The surface covered by this binder was a patch of loops and strands on 6-phosphogluconolactonase from Aerococcaceae, where aromatic and aliphatic side chains lay among charged ones. All structures and outcomes here were computed, with binding judged from predicted complexes rather than measured.

Target sequence: MQKTYFLGGYTKRVNKGISSVTFDPSKTKFGPVIPVSALNNPTWLTLNENKDTLFAINKADKGGLTVLKKDANGIFITQSECFATEIPGCHISYHEATRTVYVSNYHQGSIDIYRYSETGELSFIEQVTHSGSSVHKNQQSPHVHMTHFSKDQSQLYVCDLGTDEVYVYDIQNDGLLAEFSVTKFPAGTGPRHITLHPTLDVAYVIGELGNTTSVVRINEDKTLTVINTLPNVDASEVETSAGAAIRITQDGQFLYCSTRFSNLITVFKVDSVGMLSEIQRISTYGEIPRDFILDETEKFLLIPHQDTDLITVLNRDTKSGLLKKAKVTALAPECVNIILA

Starting minibinder, 94 residues: MSPIRMLERFIRRLRRFRRVTGNGHDEEVRFARDQLERLRERFQALLDEDDDEDVEDMLEFADELLQMLDDDDNDNVFSELVRDVYLFIMENDD

Here is the predicted structure of the unmutated complex.
Amino acid sequence: MQKTYFLGGYTKRVNKGISSVTFDPSKTKFGPVIPVSALNNPTWLTLNENKDTLFAINKADKGGLTVLKKDANGIFITQSECFATEIPGCHISYHEATRTVYVSNYHQGSIDIYRYSETGELSFIEQVTHSGSSVHKNQQSPHVHMTHFSKDQSQLYVCDLGTDEVYVYDIQNDGLLAEFSVTKFPAGTGPRHITLHPTLDVAYVIGELGNTTSVVRINEDKTLTVINTLPNVDASEVETSAGAAIRITQDGQFLYCSTRFSNLITVFKVDSVGMLSEIQRISTYGEIPRDFILDETEKFLLIPHQDTDLITVLNRDTKSGLLKKAKVTALAPECVNIILA
Amino acid sequence: MSPIRMLERFIRRLRRFRRVTGNGHDEEVRFARDQLERLRERFQALLDEDDDEDVEDMLEFADELLQMLDDDDNDNVFSELVRDVYLFIMENDD
């Protein structure tokens, strides 16, 4: 019933690293926020399939990763670290079959590839660098922001905010990447995150700069085609807003997008062919909702906020997909990432 | 305009000031104080026209926020003020 979530965030004010919190959906109540591990700006966290291995963004003299392993008492303890890139990344994907960790590096415009050995050691393998630009002032160079596996895990989709592209890579037997295709998005979109429809050959991409949601067809030949683009905010707010996270329900019927500065969730109904129609815009009741998650019942959105330090909660009607405020919060300073433990 | 919407506008003005100007802590506090004083005057004007318990509560809240800004030792007061306004809106907007 009660579930544990790991919280990643900046450590610039009072936060010291990774924390955890419990949420009980039957009582609509948080437990206390508890420190898990001291790290430097662990802004993204990723668990392996068995949920006993936690990868976190970290920084020493250079940027890199820390991996924590759950011990016999259920406590996550640092197992290995590797600091190999000038600037830390912003997103982590772990490929279980090849034990390969893909780190998206916004500032360096790269995918930083690490290996997590069977003995528990992290090592750096290579940096795959993009080239190009686009029309926005924040698009003077590539900015890789997220990697996401295809459903069969044979390919990696890569959002490049700086070039207005989503790359498709074939994942080789050794976990290295071979470029398969590149899809251009409308100029100024700034692709940030991608999510996949659970049953249809459709993906959805949130644009940080354009403040849009794009409907993307996954073609029979495995290439991607942008087939529609919808606004997430009022036209008057586009230049002062920044699209952030995107989540789809397990049944594929509703899609949720967060937007920073406007501080909204935009809700879309998903039709039987994967097309979107907007049904709601609602405040997150905080500043800078860089990430959010649906709880395991999908009756709640849990929304941390970078600048106001609260996790706020919105009740979700499972039939209509509509959201309402819940008068429940937890204090989690500087939190920008939330994952189910 | 309803008093809750006035609080939402207040938040938007603070957010815009912080994002557009990039000024330091002292400038943010001064701007927040100025905007709160104006907001307080608007609530008082509403009470001068008609008794309203909800507006009285909002006037008291504005005074509490102004008191919070008097704490010279709190470098995070701007974020805490904004957080408290969101909590107030969540509690009082039906």

The binder's helix 4 lay across target residues Tyr285 to Glu287 and Asp307 to Leu310, and its end and tail reached Lys325 to Thr329. From helix 1, binder Arg15 and Arg19 rested against target Phe261, and Arg15 formed a salt bridge with target Glu287. Each variant was compared with its parent, the best design up to that point.

## Variant 1: Arg83Asn

Arg83Asn was classed as strongly reducing predicted affinity. In the parent, this helix 4 arginine packed against target Thr308 and Leu310, whereas the variant could not be placed reliably. Asparagine was probably too short to cover that surface.

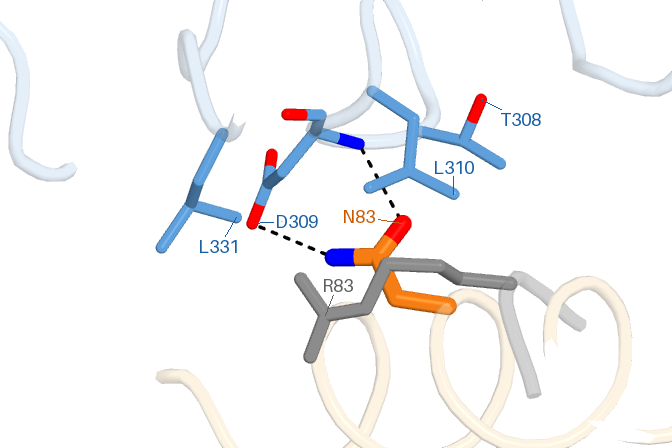
Arg83Asn near target Thr308, Asp309 and Leu310, with the old side chain gray, the new one orange and target residues blue. Only one of the repeated predictions is pictured each time, with dashes for its possible hydrogen bonds; the text goes by what most predictions agree on, which may be fewer bonds.

## Variant 2: Asp93Val

Asp93Val was predicted to bind more loosely than the parent. The backbone of Asp93, in the binder's tail, had hydrogen-bonded to target Lys325; with valine, the binding mode became uncertain. Valine retains those backbone atoms, so the cost may have come from altered tail shape or lost negative charge near target lysines.

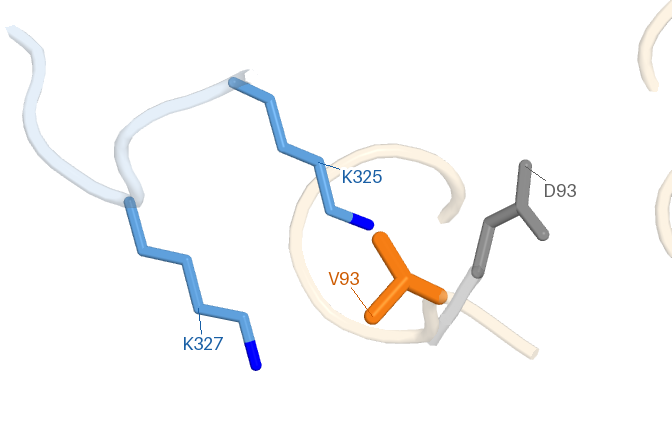
Asp93Val, overlaid on the parent's pose, near target Lys325 and Lys327.

## Variant 3: Leu87Ala

Consider Leu87Ala, which lowered the predicted affinity. Leu87 on helix 4 had made a hydrophobic contact with target Leu310, and no dependable complex emerged with alanine. A methyl group presumably left that nonpolar surface poorly covered.

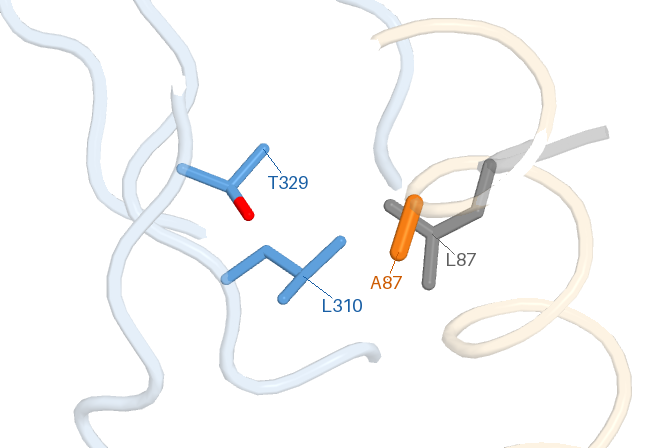
Leu87Ala beside target Leu310 and Thr329.

## Variant 4: Met90Val

No effect on affinity was expected from Met90Val. Late in helix 4, methionine had touched target Tyr285 and Thr329. Valine touched Tyr285 and Lys325 in a shifted pose, and binder Asp94 gained a salt bridge to target Lys327. Gains and losses apparently balanced, and the edit was not kept.

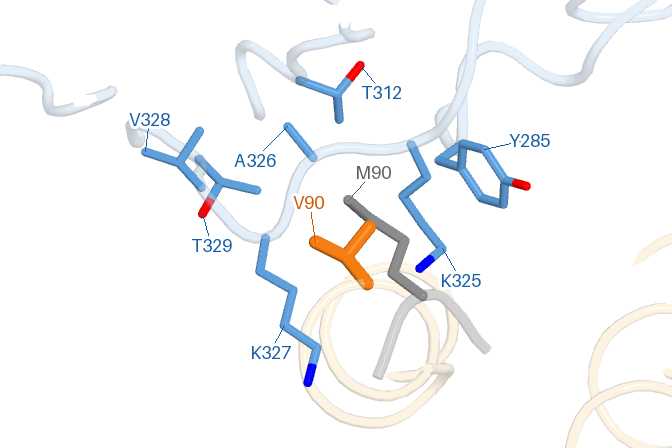
Met90Val among target Tyr285, Lys325, Lys327 and Thr329.

## Variant 5: Arg19Ala

With Arg19Ala, the modelled binder gripped the target less well. The helix 1 arginine had lain against target Phe261, and the variant had no well-defined placement. Arginine's long chain and flat, charged tip suit an aromatic ring, which alanine probably could not reach.

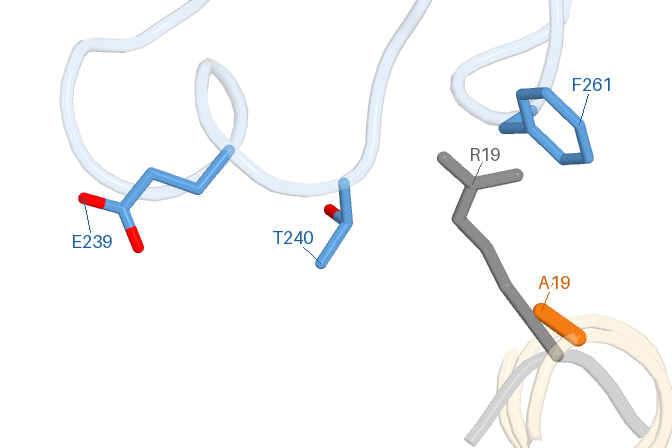
Arg19Ala, overlaid on the parent's pose, near target Thr240 and Phe261.

## Variant 6: Tyr86Val

For Tyr86Val, predicted binding showed a large loss relative to the parent. From the middle of helix 4, tyrosine had covered target Tyr285, Gly286 and Glu287 and hydrogen-bonded to Glu287. Valine, lacking both ring and hydroxyl, gave no trustworthy pose, which suggested that this tyrosine anchored the helix.

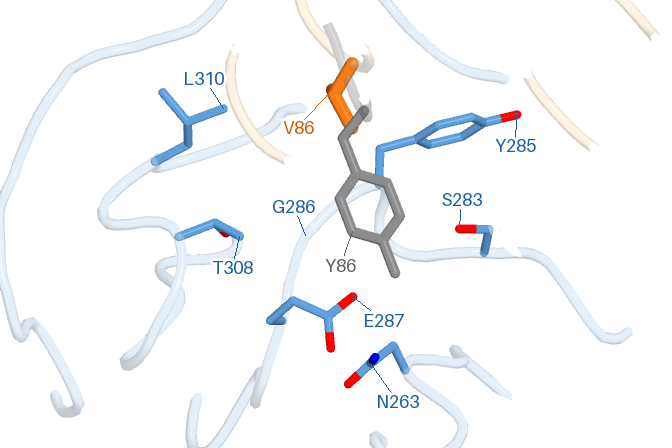
Tyr86Val against target Tyr285, Gly286 and Glu287.

## Variant 7: Glu91Lys

Glu91Lys was classed as neutral for predicted affinity. Both residues, at the end of helix 4, hydrogen-bonded to target Lys327 through their backbone, which may explain why charge reversal was tolerated. New contacts elsewhere, including a salt bridge from binder Arg83 to target Asp309, brought no net gain, and the parent stood.

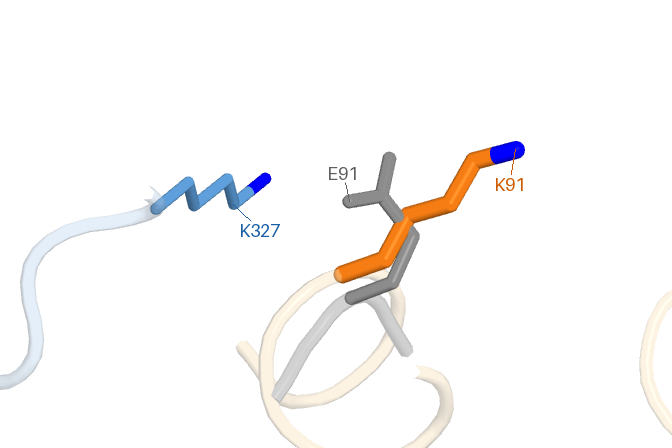
Glu91Lys beside target Lys327.

## Variant 8: Arg83Lys

Arg83Lys was predicted to bind far more loosely than the parent. In place of arginine's packing on target Thr308 and Leu310, lysine yielded no reliable complex. Positive charge alone was apparently insufficient. Since asparagine had also fared badly, arginine's reach and broad guanidinium group probably mattered.

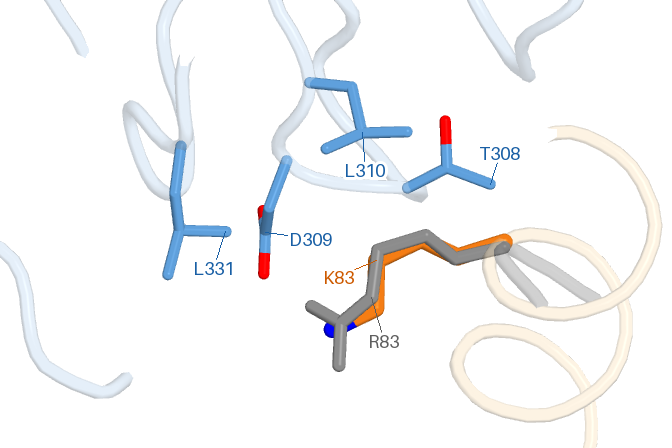
Arg83Lys near target Thr308, Asp309 and Leu310.

## Variant 9: Val82Met

Consider Val82Met, which greatly raised the predicted affinity. Valine on helix 4 had touched target Glu287 and Thr308, while methionine touched only Glu287. The pose shifted, however, and salt bridges formed from binder Arg18 to target Asp307 and from binder Arg83 to target Asp309. The longer, flexible side chain may have let the binder seat better as a whole. This variant became the parent.

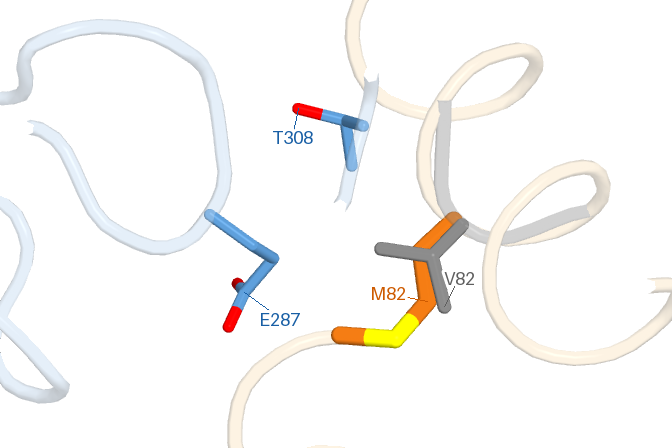
Val82Met beside target Glu287 and Thr308.

## Variant 10: Tyr86Phe

The expected effect of Tyr86Phe on affinity was severely detrimental. Phenylalanine still lay on target Tyr285 and Gly286 but lost both the packing and the hydrogen bond with Glu287. A new contact between binder Leu87 and target Thr329 did not compensate. Only the hydroxyl had been removed, pointing to its bond with Glu287 as important.

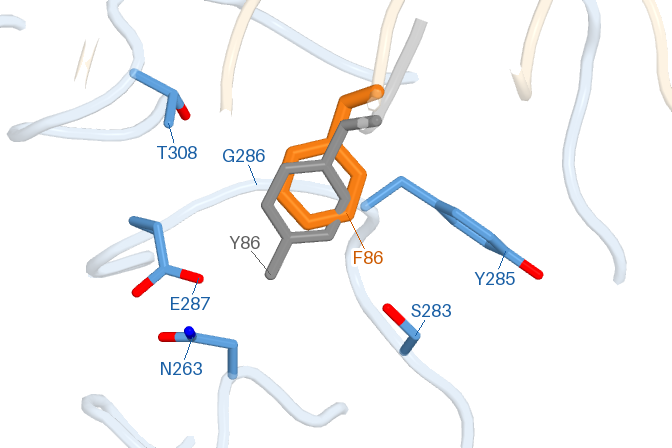
Tyr86Phe against target Tyr285, Gly286 and Glu287.

## Variant 11: Asn76Ala/Arg83Tyr/Met90Ile

With Asn76Ala/Arg83Tyr/Met90Ile, the modelled grip was much worse. In the parent, loop residue Asn76 had touched target Arg13, Arg83 had engaged Thr308, Asp309 and Leu310, and Met90 had met Tyr285 and Thr329. The variant's placement was uncertain. Losing Arg83 was a plausible cause given earlier variants, but the edits could not be separated.

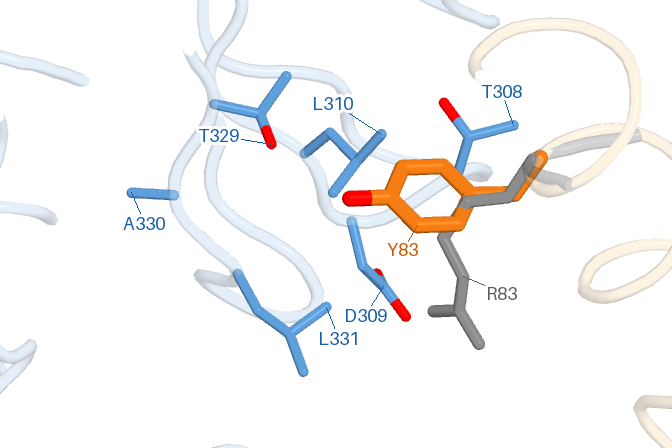
Arg83Tyr, overlaid on the parent's pose, near target Thr308, Asp309 and Leu310.

## Variant 12: Ser79Asn

For Ser79Asn, predicted binding showed a gain over the parent. Early in helix 4, the parent's serine only grazed target Asp307 and Thr308. Asparagine packed against Asp307 and hydrogen-bonded to its backbone, probably because the amide reached farther than the hydroxyl. Although the salt bridge from binder Arg83 to target Asp309 disappeared, the edit was carried forward.

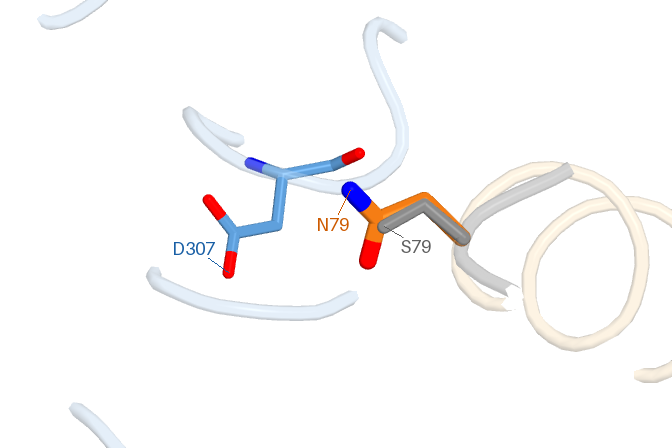
Ser79Asn beside target Asp307.

## Variant 13: Phe61Leu/Asn76Trp/Met90Val

Phe61Leu/Asn76Trp/Met90Val was classed as enhancing predicted affinity. Position 61, on helix 3, made no lasting target contact with either side chain. Trp76 met target Arg13 as asparagine had, but offered a broad ring suited to arginine. Val90 kept methionine's contacts with target Tyr285 and Thr329, added Lys325 and Lys327, and hydrogen-bonded through its backbone to Lys325.

Elsewhere, binder Asn79 gained packing on target Arg13, and binder Ile89 on target Tyr285. Binder Arg18 lost its salt bridge to target Asp307, Asn79 its packing there, and Glu91 its bond to target Lys327. Met90Val alone had been neutral in an earlier parent, and no single edit could be credited. All three were kept.

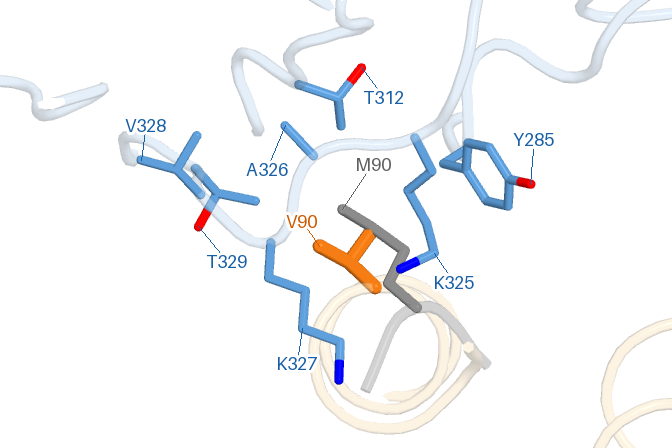
Met90Val among target Tyr285, Lys325, Lys327 and Thr329.

## Variant 14: Glu80Asp

Glu80Asp was predicted to bind on par with the parent. This helix 4 glutamate had no persistent target contact. Aspartate sat near the like-charged target Asp309, but any repulsion seemed too small to matter. The edit was not kept.

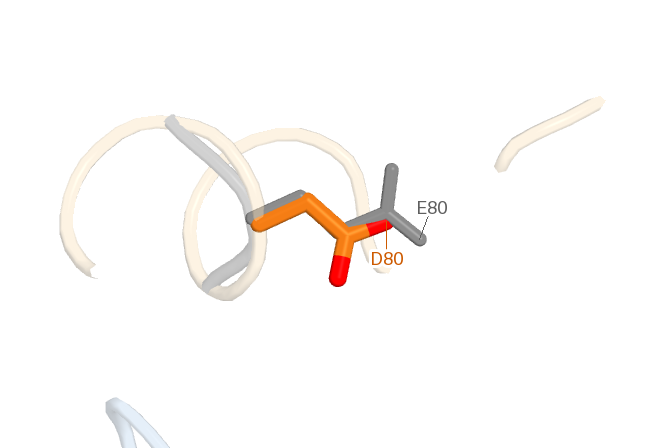
Glu80Asp, with no target residue near enough to draw.

## Variant 15: Leu81Ala

Consider Leu81Ala, which lowered the predicted affinity. Neither side chain at this helix 4 position consistently touched the target, yet binder Asn79 lost its packing on target Arg13. The effect was probably indirect, with leucine helping to hold the helix in place within the binder.

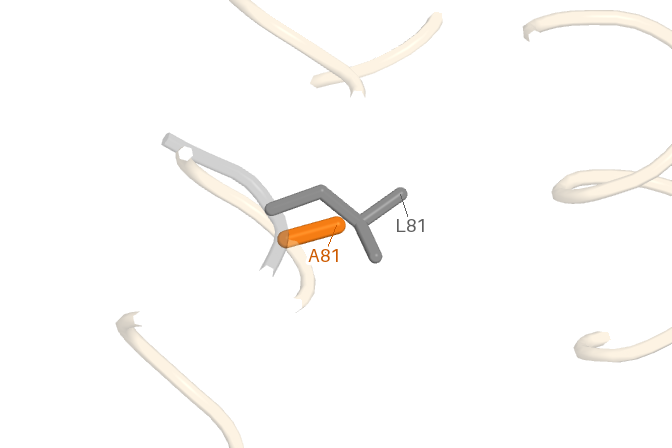
Leu81Ala, with no target residue near enough to draw.

## Variant 16: Met82Pro/Leu87Ile/Ile89Phe

The expected effect of Met82Pro/Leu87Ile/Ile89Phe on affinity was highly detrimental. Along helix 4, Met82 had contacted target Glu287, Leu87 had met Leu310 and Thr329, and Ile89 had rested on Tyr285. No credible pose emerged for the variant. Proline may have disrupted the helix, although none of these edits was tested alone.

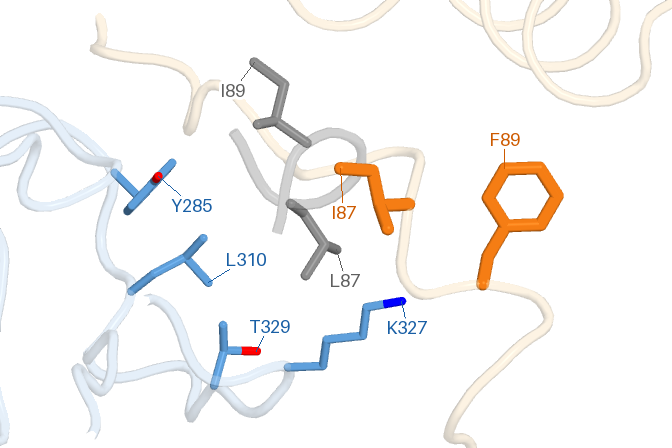
Leu87Ile and Ile89Phe, overlaid on the parent's pose, near target Tyr285, Leu310 and Thr329.

## The design and its target

The best design was variant 13, carrying Phe61Leu/Asn76Trp/Ser79Asn/Val82Met/Met90Val. Its interface was confidently modelled, and its predicted binding was far better than that of the start.

Final sequence: MSPIRMLERFIRRLRRFRRVTGNGHDEEVRFARDQLERLRERFQALLDEDDDEDVEDMLELADELLQMLDDDDNDWVFNELMRDVYLFIVENDD

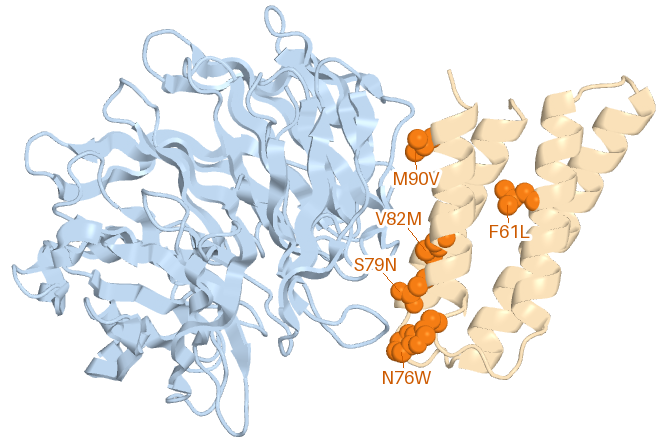
The final complex, with the target pale blue, the binder pale orange and side chains that differ from the start as orange spheres.

The predictions favored an interface carried by helix 4. It needed tyrosine at binder position 86, with its hydroxyl bonded to target Glu287, arginine at 83 over target Thr308 and Leu310, and a sizeable nonpolar residue such as leucine at 87. Methionine was preferred at 82 beside target Glu287, and asparagine at 79 against the backbone of target Asp307. On the flanks, binder Arg19 suited target Phe261, and binder Asp93 suited the lysine-bearing target loop. Binder Trp76, Val90 and Leu61 were favored only as a group, while positions 80, 90 and 91 each tolerated a single substitution.

The predictions argued against shortening binder Arg19, Leu81 or Leu87 to alanine, placing valine at 93, and probably putting proline within helix 4. Above all, they disfavored replacing Arg83 or Tyr86, even with close relatives such as lysine and phenylalanine.